Mutations at the interface of an antibody Fv with a winged helix-turn-helix protein

The surface covered by the antibody was made of helices and neighbouring loops, where acidic side chains lay among aromatic and aliphatic ones. It belonged to a winged helix-turn-helix domain-containing protein from Bacillota. All structures and effects on binding were computed rather than measured.

The target sequence was: MRVLTENDYKVMSKILNSKEKTGLSKTTGVTRQYLTEQTNLSYSKVGQALNALIEYGFVDLGIAKSRSKTYFLTTEGMLELKEITQNVIKIKEESDNE

The starting Fv was: VH: QVQLQHSGGGLEQPGGSLRISCAASGFTLSDYYTSWVRQAPGKGLQWVSTISRSGRTTHYADSVRGRFTVSRDTSKNMVYLQMNSLRVEDTALYYCVKLSGHRDFWGQGTLVTVSS VL: DIQMTQSPATLSVSPGETVTLSCRASQSASDYLAWYRHKAGQAPMILVSGASRRASGAPARFSGSGYGTEFTLTITSLQSEDFAVYYCLQDYSLPWTFGQGTKVEVK

The predicted pose of the binder on its target:
């Protein structure tokens, strides 16, 4: 598996929105397009991040909305974000280009 | 072939110490959170401990906190559980579990027996 | 801490029957609920995660449902390998906790 980068964690952090109550269950999953808008990364980069986060077990597929896949955080994903927020894990820096 | 191989179980006396371990082959264990889960004879499953991917964050059940230490050695693709101040109630089959969203992966377990 | 209570403790049934197992959380676990089948002499096998997502490799006869504090596992057309102990696990908050188990045995 490739090493997770700053952009991967940026995507991961935008899945959770406590005000809108998104990202913590399969019924509150968010779309790739939403994450593209929220991160200002390319649609392709967001897709690559989601695939890696799923392989790591930090993100899972939610219930599709209007034929679009949705994504939510697993418990392990929540723990990983907490560890990042506490500055325990060094994040590999990555450029925003493709 | 993805596998988790246990070692280090055995018999100890109360107050003694034992280290059990879990080695992964076919995948990198430090890509995942790893947990220890145990089952005492005639009882159900109990979560014991979890270690983060980096190994810097650990979590413990109240019944073992202060006595057990979970750690990892990424160069050997291994996770350890150091068990100190053992008690009879620590007698159990200990499983190492790789968590991966809707797919977890369990080793076959190693038996730890604590008796006088 | 979230305590998980399973019912019934023991269920005596015949092969081919459909059964429903229950798991209740002392406080909300959202949909962070997994079901395991544990046959003697083997490692536990995950059947369902996220309350209702059938796990990779789990037979289609297993289905889960629930949200919050009440969860069920339904097994349609019981097979011989389904006579085992079943556990629910909440992985919503630490400490992660299992139910005490439901033993499904042949009548």
């Amino acid at each position: 598996m490739r090493v997770l980068t700053e952009n991967d964690y940026k995507v991961m952090s935008k899945i959770l929105n406590s005000k809108e109550k998104t990202g913590l269950s399969k019924t509150t999953g968010v779309t790739r397009q939403y994450l593209t808008e929220q991160t200002n990364l390319s649609y392709s980069k967001v897709g690559q991040a989601l695939n890696a986060l799923i392989e790591y077990g930090f993100v899972d597929l939610g219930i599709a909305k209007s034929r679009s896949k949705t994504y939510f955080l697993t418990t392990e994903g929540m723990l990983e974000l907490k560890e990042i927020t506490q500055n325990v894990i060094k994040i590999k820096e990555e450029s925003d280009n493709e | 072939q993805v596998q988790l191989q246990h070692s280090g179980g055995g018999l100890e006396q109360p107050g003694g110490s034992l280290r059990i371990s879990c080695a992964a082959s076919g995948f990198t264990l430090s890509d995942y959170y790893t947990s220890w889960v145990r089952q005492a004879p005639g009882k159900g499953l109990q979560w014991v401990s979890t270690i983060s991917r980096s190994g810097r964050t650990t979590h413990y059940a109240d019944s073992v906190r202060g006595r057990f230490t979970v750690s990892r050695d990424t160069s050997k693709n291994m996770v350890y559980l150091q068990m100190n101040s053992l008690r009879v109630e620590d007698t159990a089959l200990y499983y190492c579990v790789k968590l991966s969203g809707h797919r977890d992966f369990w080793g076959q377990g190693t038996l730890v027996t604590v008796s006088s | 801490d979230i305590q998980m209570t399973q019912s019934p403790a023991t269920l005596s049934v015949s092969p081919g029957e459909t059964v429903t197992l229950s798991c209740r959380a002392s406080q909300s676990a959202s949909d962070y609920l997994a079901w395991y089948r544990h046959k003697a002499g083997q490692a536990p096998m995950i059947l369902v995660s996220g309350a209702s997502r059938r796990a990779s490799g789990a037979p289609a006869r297993f289905s889960g449902s629930g949200y919050g504090t009440e969860f069920t596992l339904t097994i349609t057309s019981l097979q011989s390998e389904d006579f085992a102990v079943y556990y629910c696990l909440q992985d919503y908050s630490l400490p992660w906790t299992f139910g005490q188990g439901t033993k499904v045995e042949v009548k």

Residues were numbered sequentially along each chain, not by an antibody convention. A script chose the mutations, applying each to the best design so far.

With light-chain D91S, in CDR-L3, the binder was predicted to hold the target less avidly. The aspartate had hydrogen-bonded through its backbone to target T75, and the variant could not be placed reliably. Serine retains that backbone, so the contact alone did not explain the result.

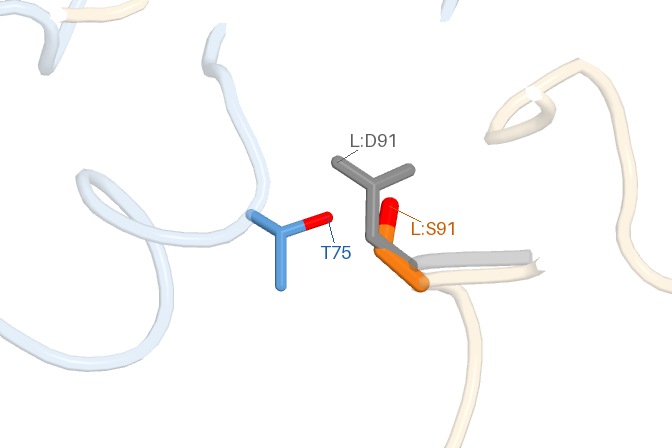
Light-chain D91S overlaid on the earlier pose near target T75, with the old side chain gray, the new one orange and the target blue. Throughout, dashed lines are the polar contacts of just the one model drawn; the text follows the consensus of the predictions, so the two can differ.

Relative to the best design so far, heavy-chain R56G in CDR-H2 seemed to disfavor the modelled complex. The arginine had only grazed target E83, yet the glycine design had no dependable pose. Losing a positive charge near an acidic surface, or loosening the loop, may have mattered.

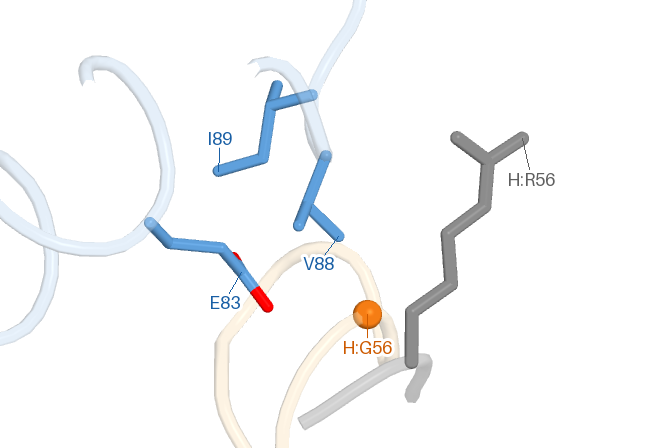
Heavy-chain R56G overlaid on the earlier pose, with target E83, V88 and I89.

Against the same benchmark, heavy-chain L99H in CDR-H3 ranked lower for predicted binding. Leucine had rested against target E76, whereas the position of histidine remained uncertain. A polar ring may have been a poor substitute for an aliphatic contact.

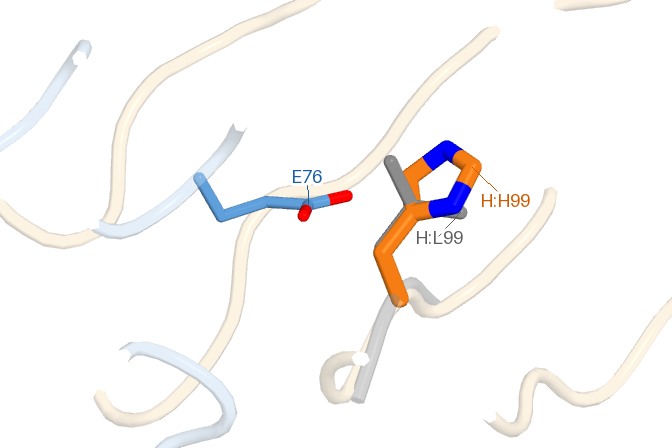
Heavy-chain L99H overlaid on the earlier pose beside target E76.

With heavy-chain L99F, the binder was expected to bind less avidly. Phenylalanine preserved the hydrophobic character of the residue beside target E76, but no trustworthy arrangement emerged. Hydrophobicity alone was apparently insufficient.

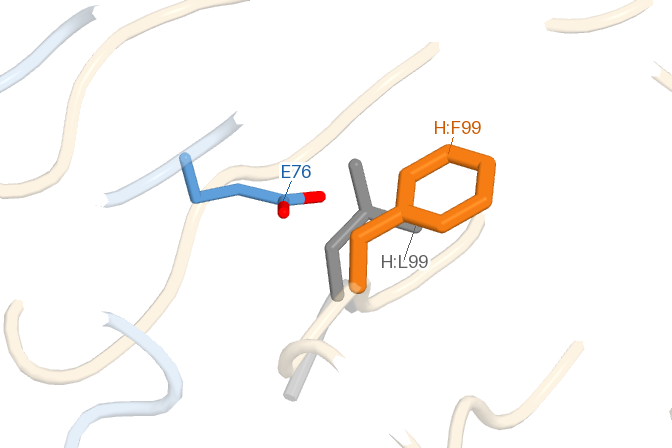
Heavy-chain L99F superposed on the earlier pose beside target E76.

Relative to the best design so far, heavy-chain L99I was predicted to disfavor complex formation. Isoleucine matches leucine in size but branches closer to the backbone, which might have disturbed the fit against target E76 or the shape of the loop. The modelled complex was too uncertain to distinguish these possibilities.

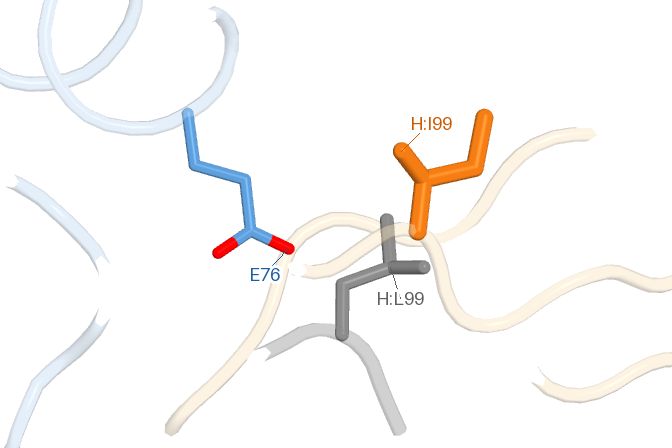
Heavy-chain L99I beside target E76.

Benchmarked against the unchanged starting design, heavy-chain R53L in CDR-H2 ranked lower for computed binding. Arginine had hydrogen-bonded to target Y9, lain against target Y56 and F58, and formed a salt bridge with target E80. The variant had no reliable pose, but leucine can supply neither polar interaction, a plausible reason for the decline.

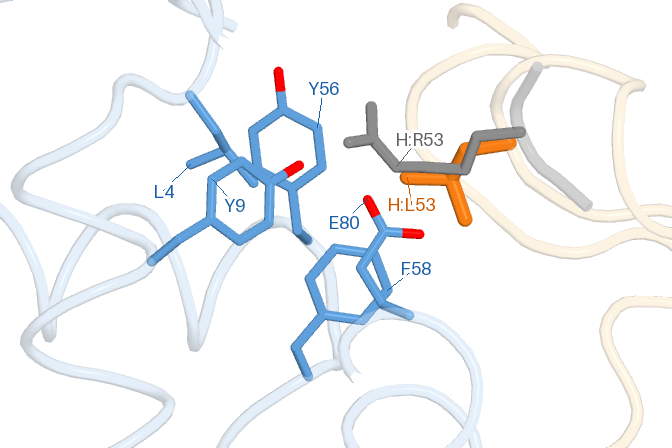
Heavy-chain R53L overlaid on the earlier pose, with target L4, Y9, Y56, F58 and E80.

With heavy-chain G101P, in CDR-H3, weaker binding was predicted. Glycine had made only glancing contact with target G57, and the proline design could not be positioned with confidence. The loop may have needed the small size or backbone freedom of glycine.

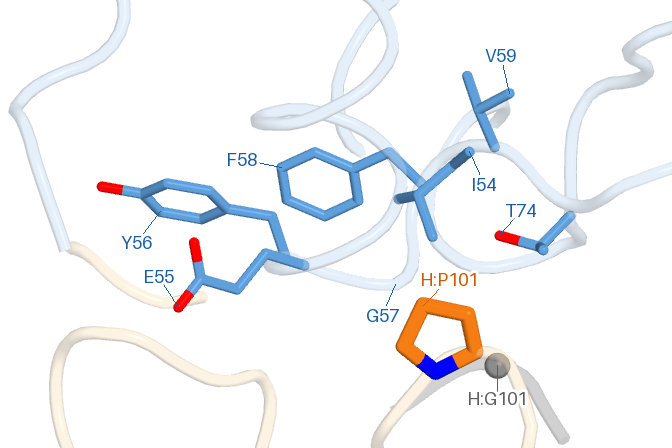
Heavy-chain G101P overlaid on the earlier pose, with target I54 through V59 and T74.

Compared with the best design so far, heavy-chain L99N seemed to disfavor the predicted complex. A shorter, polar amide replaced the leucine that had met target E76, and its contacts could not be established. Since histidine, phenylalanine and isoleucine had also fared worse, this position appeared to prefer both the shape and the nonpolar character of leucine.

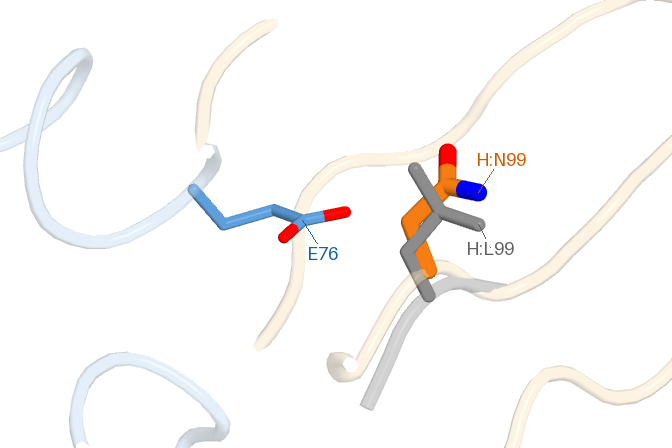
Heavy-chain L99N superposed on the earlier pose beside target E76.

The heavy-chain R53Y design ranked below the best design so far for predicted binding. Tyrosine could in principle pack against target Y56 and F58 as arginine had, although no credible pose showed this. Like leucine, it lacked the charge to pair with target E80, suggesting that the salt bridge mattered.

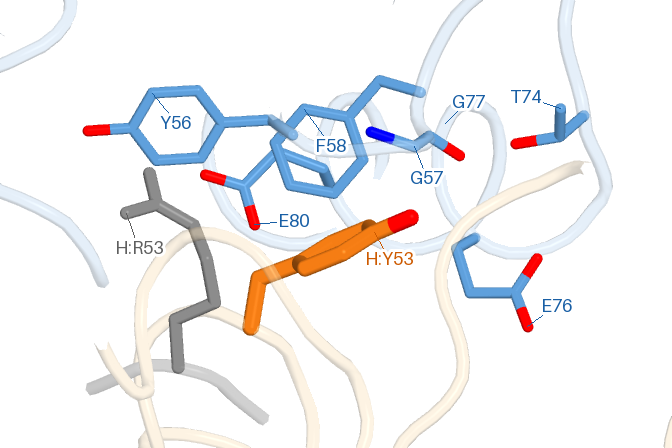
Heavy-chain R53Y overlaid on the earlier pose, with target residues including Y56, F58, E76 and E80.

With heavy-chain D31V, in CDR-H1, the binder was expected to hold the target less tightly. Aspartate had lain against target M1 and Y56, while the placement of valine was unresolved. Those neighbours might have suited a nonpolar residue, so the contacts offered no clear explanation.

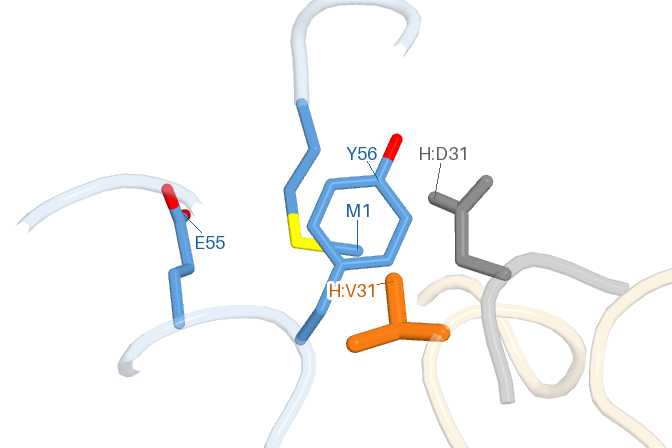
Heavy-chain D31V overlaid on the earlier pose, with target M1, E55 and Y56.

Relative to the best design so far, heavy-chain G101S was computed to disfavor association. No dependable structure showed what became of the faint contact with target G57. That even serine fared worse, as proline had, supported a need for minimal bulk or for a conformation accessible to glycine.

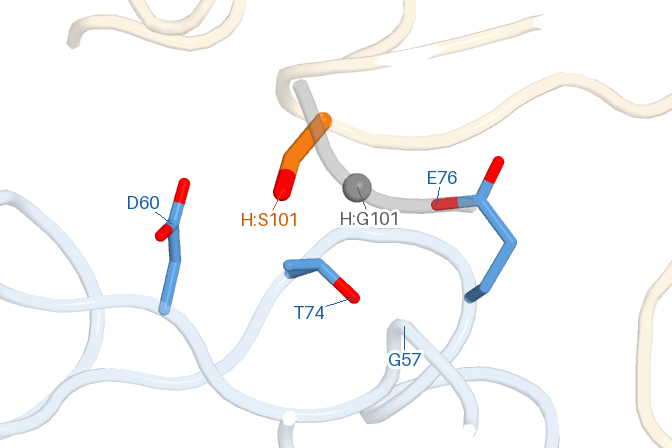
Heavy-chain G101S superposed on the earlier pose, with target G57, D60, T74 and E76.

Against the same benchmark, heavy-chain Y32D in CDR-H1 ranked lower for modelled binding. Tyrosine had packed against target M1, and the variant's pose was uncertain. Exchanging a broad ring for a short carboxylate probably sacrificed packing while adding negative charge near an acidic surface.

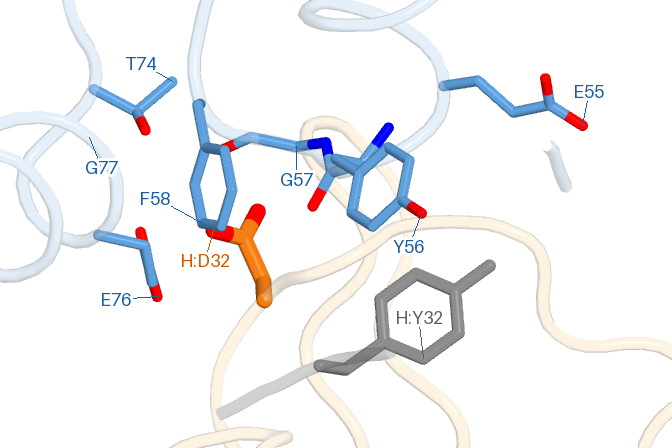
Heavy-chain Y32D overlaid on the earlier pose, with target residues including E55, Y56, F58 and E76.

With light-chain D91N, the binder was predicted to bind less avidly. Whether its backbone still bonded to target T75 could not be determined. Asparagine nearly preserves the shape of aspartate and, like serine, removes its charge, so the carboxylate may have helped to organize the loop.

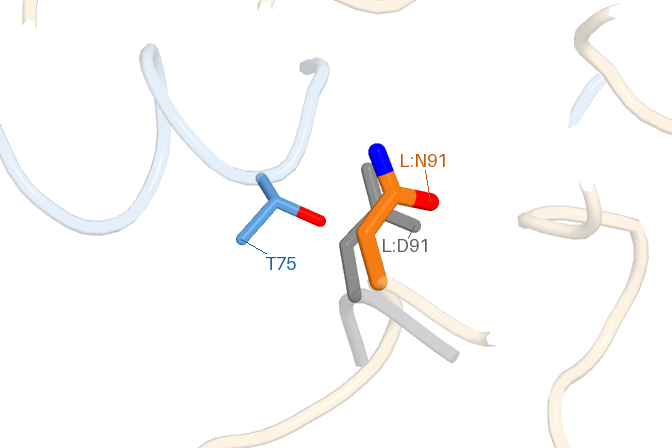
Light-chain D91N beside target T75.

Relative to the best design so far, light-chain W96H in CDR-L3 seemed to disfavor the computed complex. Tryptophan had covered target T75 and L79. The variant could not be placed securely, but its smaller, more polar ring was probably less able to span that patch.

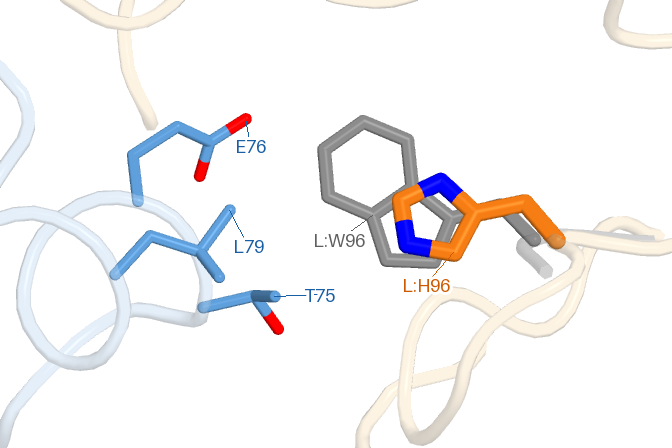
Light-chain W96H overlaid on the earlier pose, with target T75, E76 and L79.

Benchmarked against the starting design, light-chain D31V in CDR-L1 ranked far higher for predicted binding. Aspartate had hydrogen-bonded to the backbone of target K26, whereas valine packed against target T28. Elsewhere, light-chain S49 gained a hydrogen bond to target D60, and light-chain R53 came to rest on target L61. Light-chain Y32 lost its bond to the backbone of target L24 and its packing against target T75. A small nonpolar residue may have suited this target loop by avoiding the cost of stripping water from a charge, although the wider rearrangement could also have contributed. The mutation was carried forward.

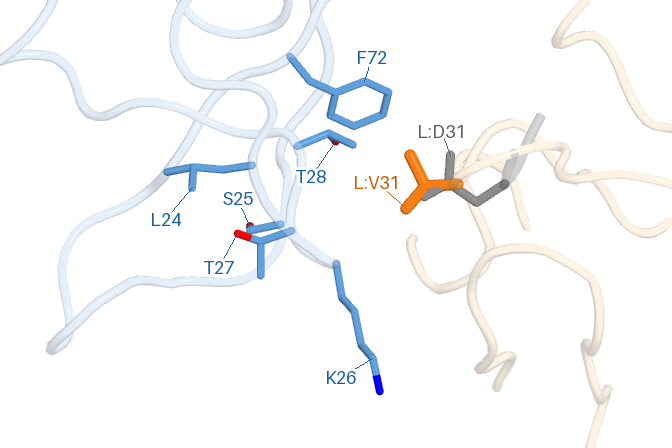
Light-chain D31V with target L24 through T28 and F72.

With heavy-chain S100Q added in CDR-H3, the binder was predicted to bind more avidly than the best design so far. Serine had scarcely reached target E76. Glutamine hydrogen-bonded to the backbone of target E55, while its own backbone bonded to target E76. The backbone of heavy-chain G101 also gained a bond to target E76, and heavy-chain H102 bonded through both backbone and side chain to target D60, which lost its bond to light-chain S49. The longer, neutral side chain may have anchored the loop where its neighbours could engage these carboxylates. This mutation was also retained.

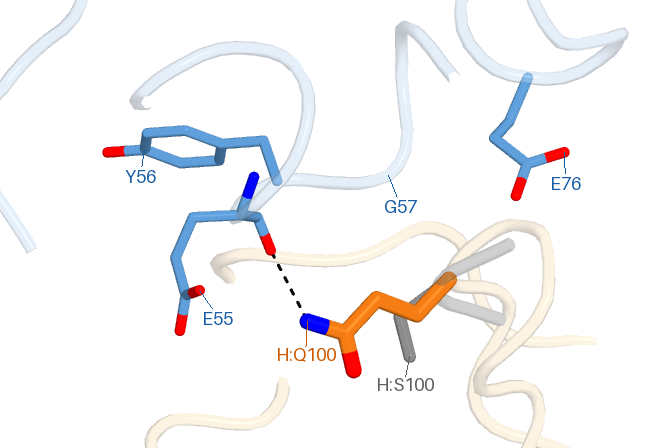
Heavy-chain S100Q with target E55, Y56, G57 and E76.

Relative to that double mutant, heavy-chain S54D in CDR-H2 seemed to disfavor the modelled complex. Serine had hydrogen-bonded to target E83, whereas aspartate placed a negative charge beside it. Heavy-chain Y33 gained a hydrogen bond to target E83, and light-chain Y67 lost its packing against target S25. Repulsion between the carboxylates was the likeliest explanation, and the mutation was discarded.

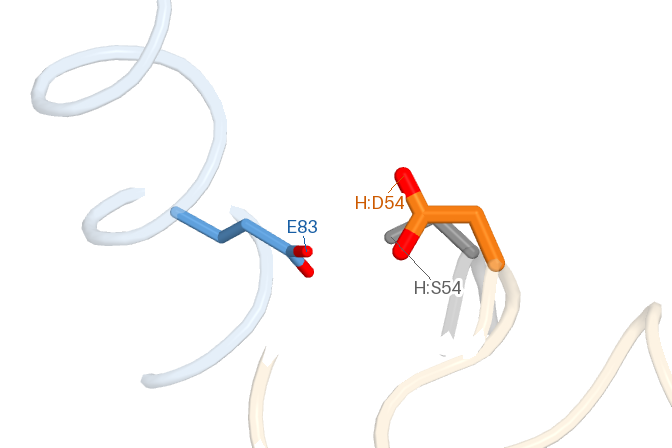
Heavy-chain S54D beside target E83.

The best design overall combined light-chain D31V with heavy-chain S100Q. It ranked far above the starting design for predicted binding, and its interface was modelled with confidence.

Its sequence was: VH: QVQLQHSGGGLEQPGGSLRISCAASGFTLSDYYTSWVRQAPGKGLQWVSTISRSGRTTHYADSVRGRFTVSRDTSKNMVYLQMNSLRVEDTALYYCVKLQGHRDFWGQGTLVTVSS VL: DIQMTQSPATLSVSPGETVTLSCRASQSASVYLAWYRHKAGQAPMILVSGASRRASGAPARFSGSGYGTEFTLTITSLQSEDFAVYYCLQDYSLPWTFGQGTKVEVK

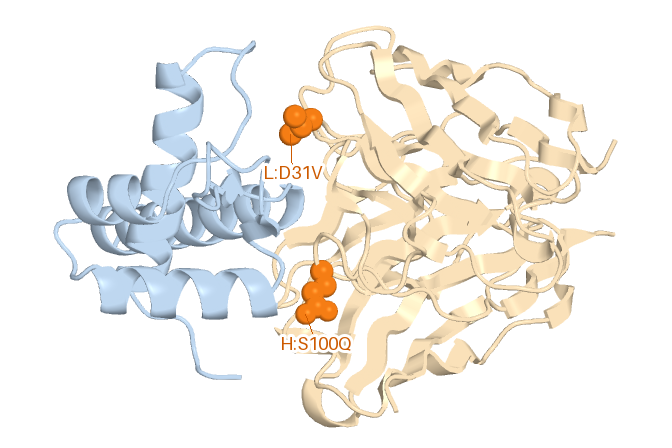
The whole final complex, with the target pale blue, the binder pale orange, and light-chain V31 and heavy-chain Q100 as orange spheres.

Taken together, the predictions favored a binder that met the target's acidic residues with hydrogen-bond donors and positive charge. Heavy-chain R53 paired with target E80 while lying against the neighbouring aromatic rings, and the hydroxyls of heavy-chain S52, S54 and T57 engaged target E83. In CDR-H3, the preferred residues were leucine at heavy-chain 99, the long neutral amide of glutamine at 100 and glycine at 101, with the backbone of the latter two bonding to target E76. Heavy-chain H102 and light-chain R53 engaged target D60, and heavy-chain R103 formed a salt bridge with target E55, although these positions were not varied.

Packing came largely from aromatic residues. Heavy-chain Y32 lay against target M1 and Y56, heavy-chain Y33 against target F58, E76, L79 and E80, light-chain Y32 against target K19, F72, T74 and M78, and light-chain W96 against target T75 and L79. At light-chain 31, a small nonpolar valine was strongly preferred to aspartate.

The predictions argued against placing a carboxylate beside target E83, removing the heavy-chain arginines at 53 or 56, exchanging large aromatic rings for smaller polar groups, or replacing heavy-chain L99 or G101. They did not support removing acidic residues indiscriminately: aspartate outranked the alternatives tried at heavy-chain 31 and light-chain 91, even though the latter lay close to target E76 in the final model.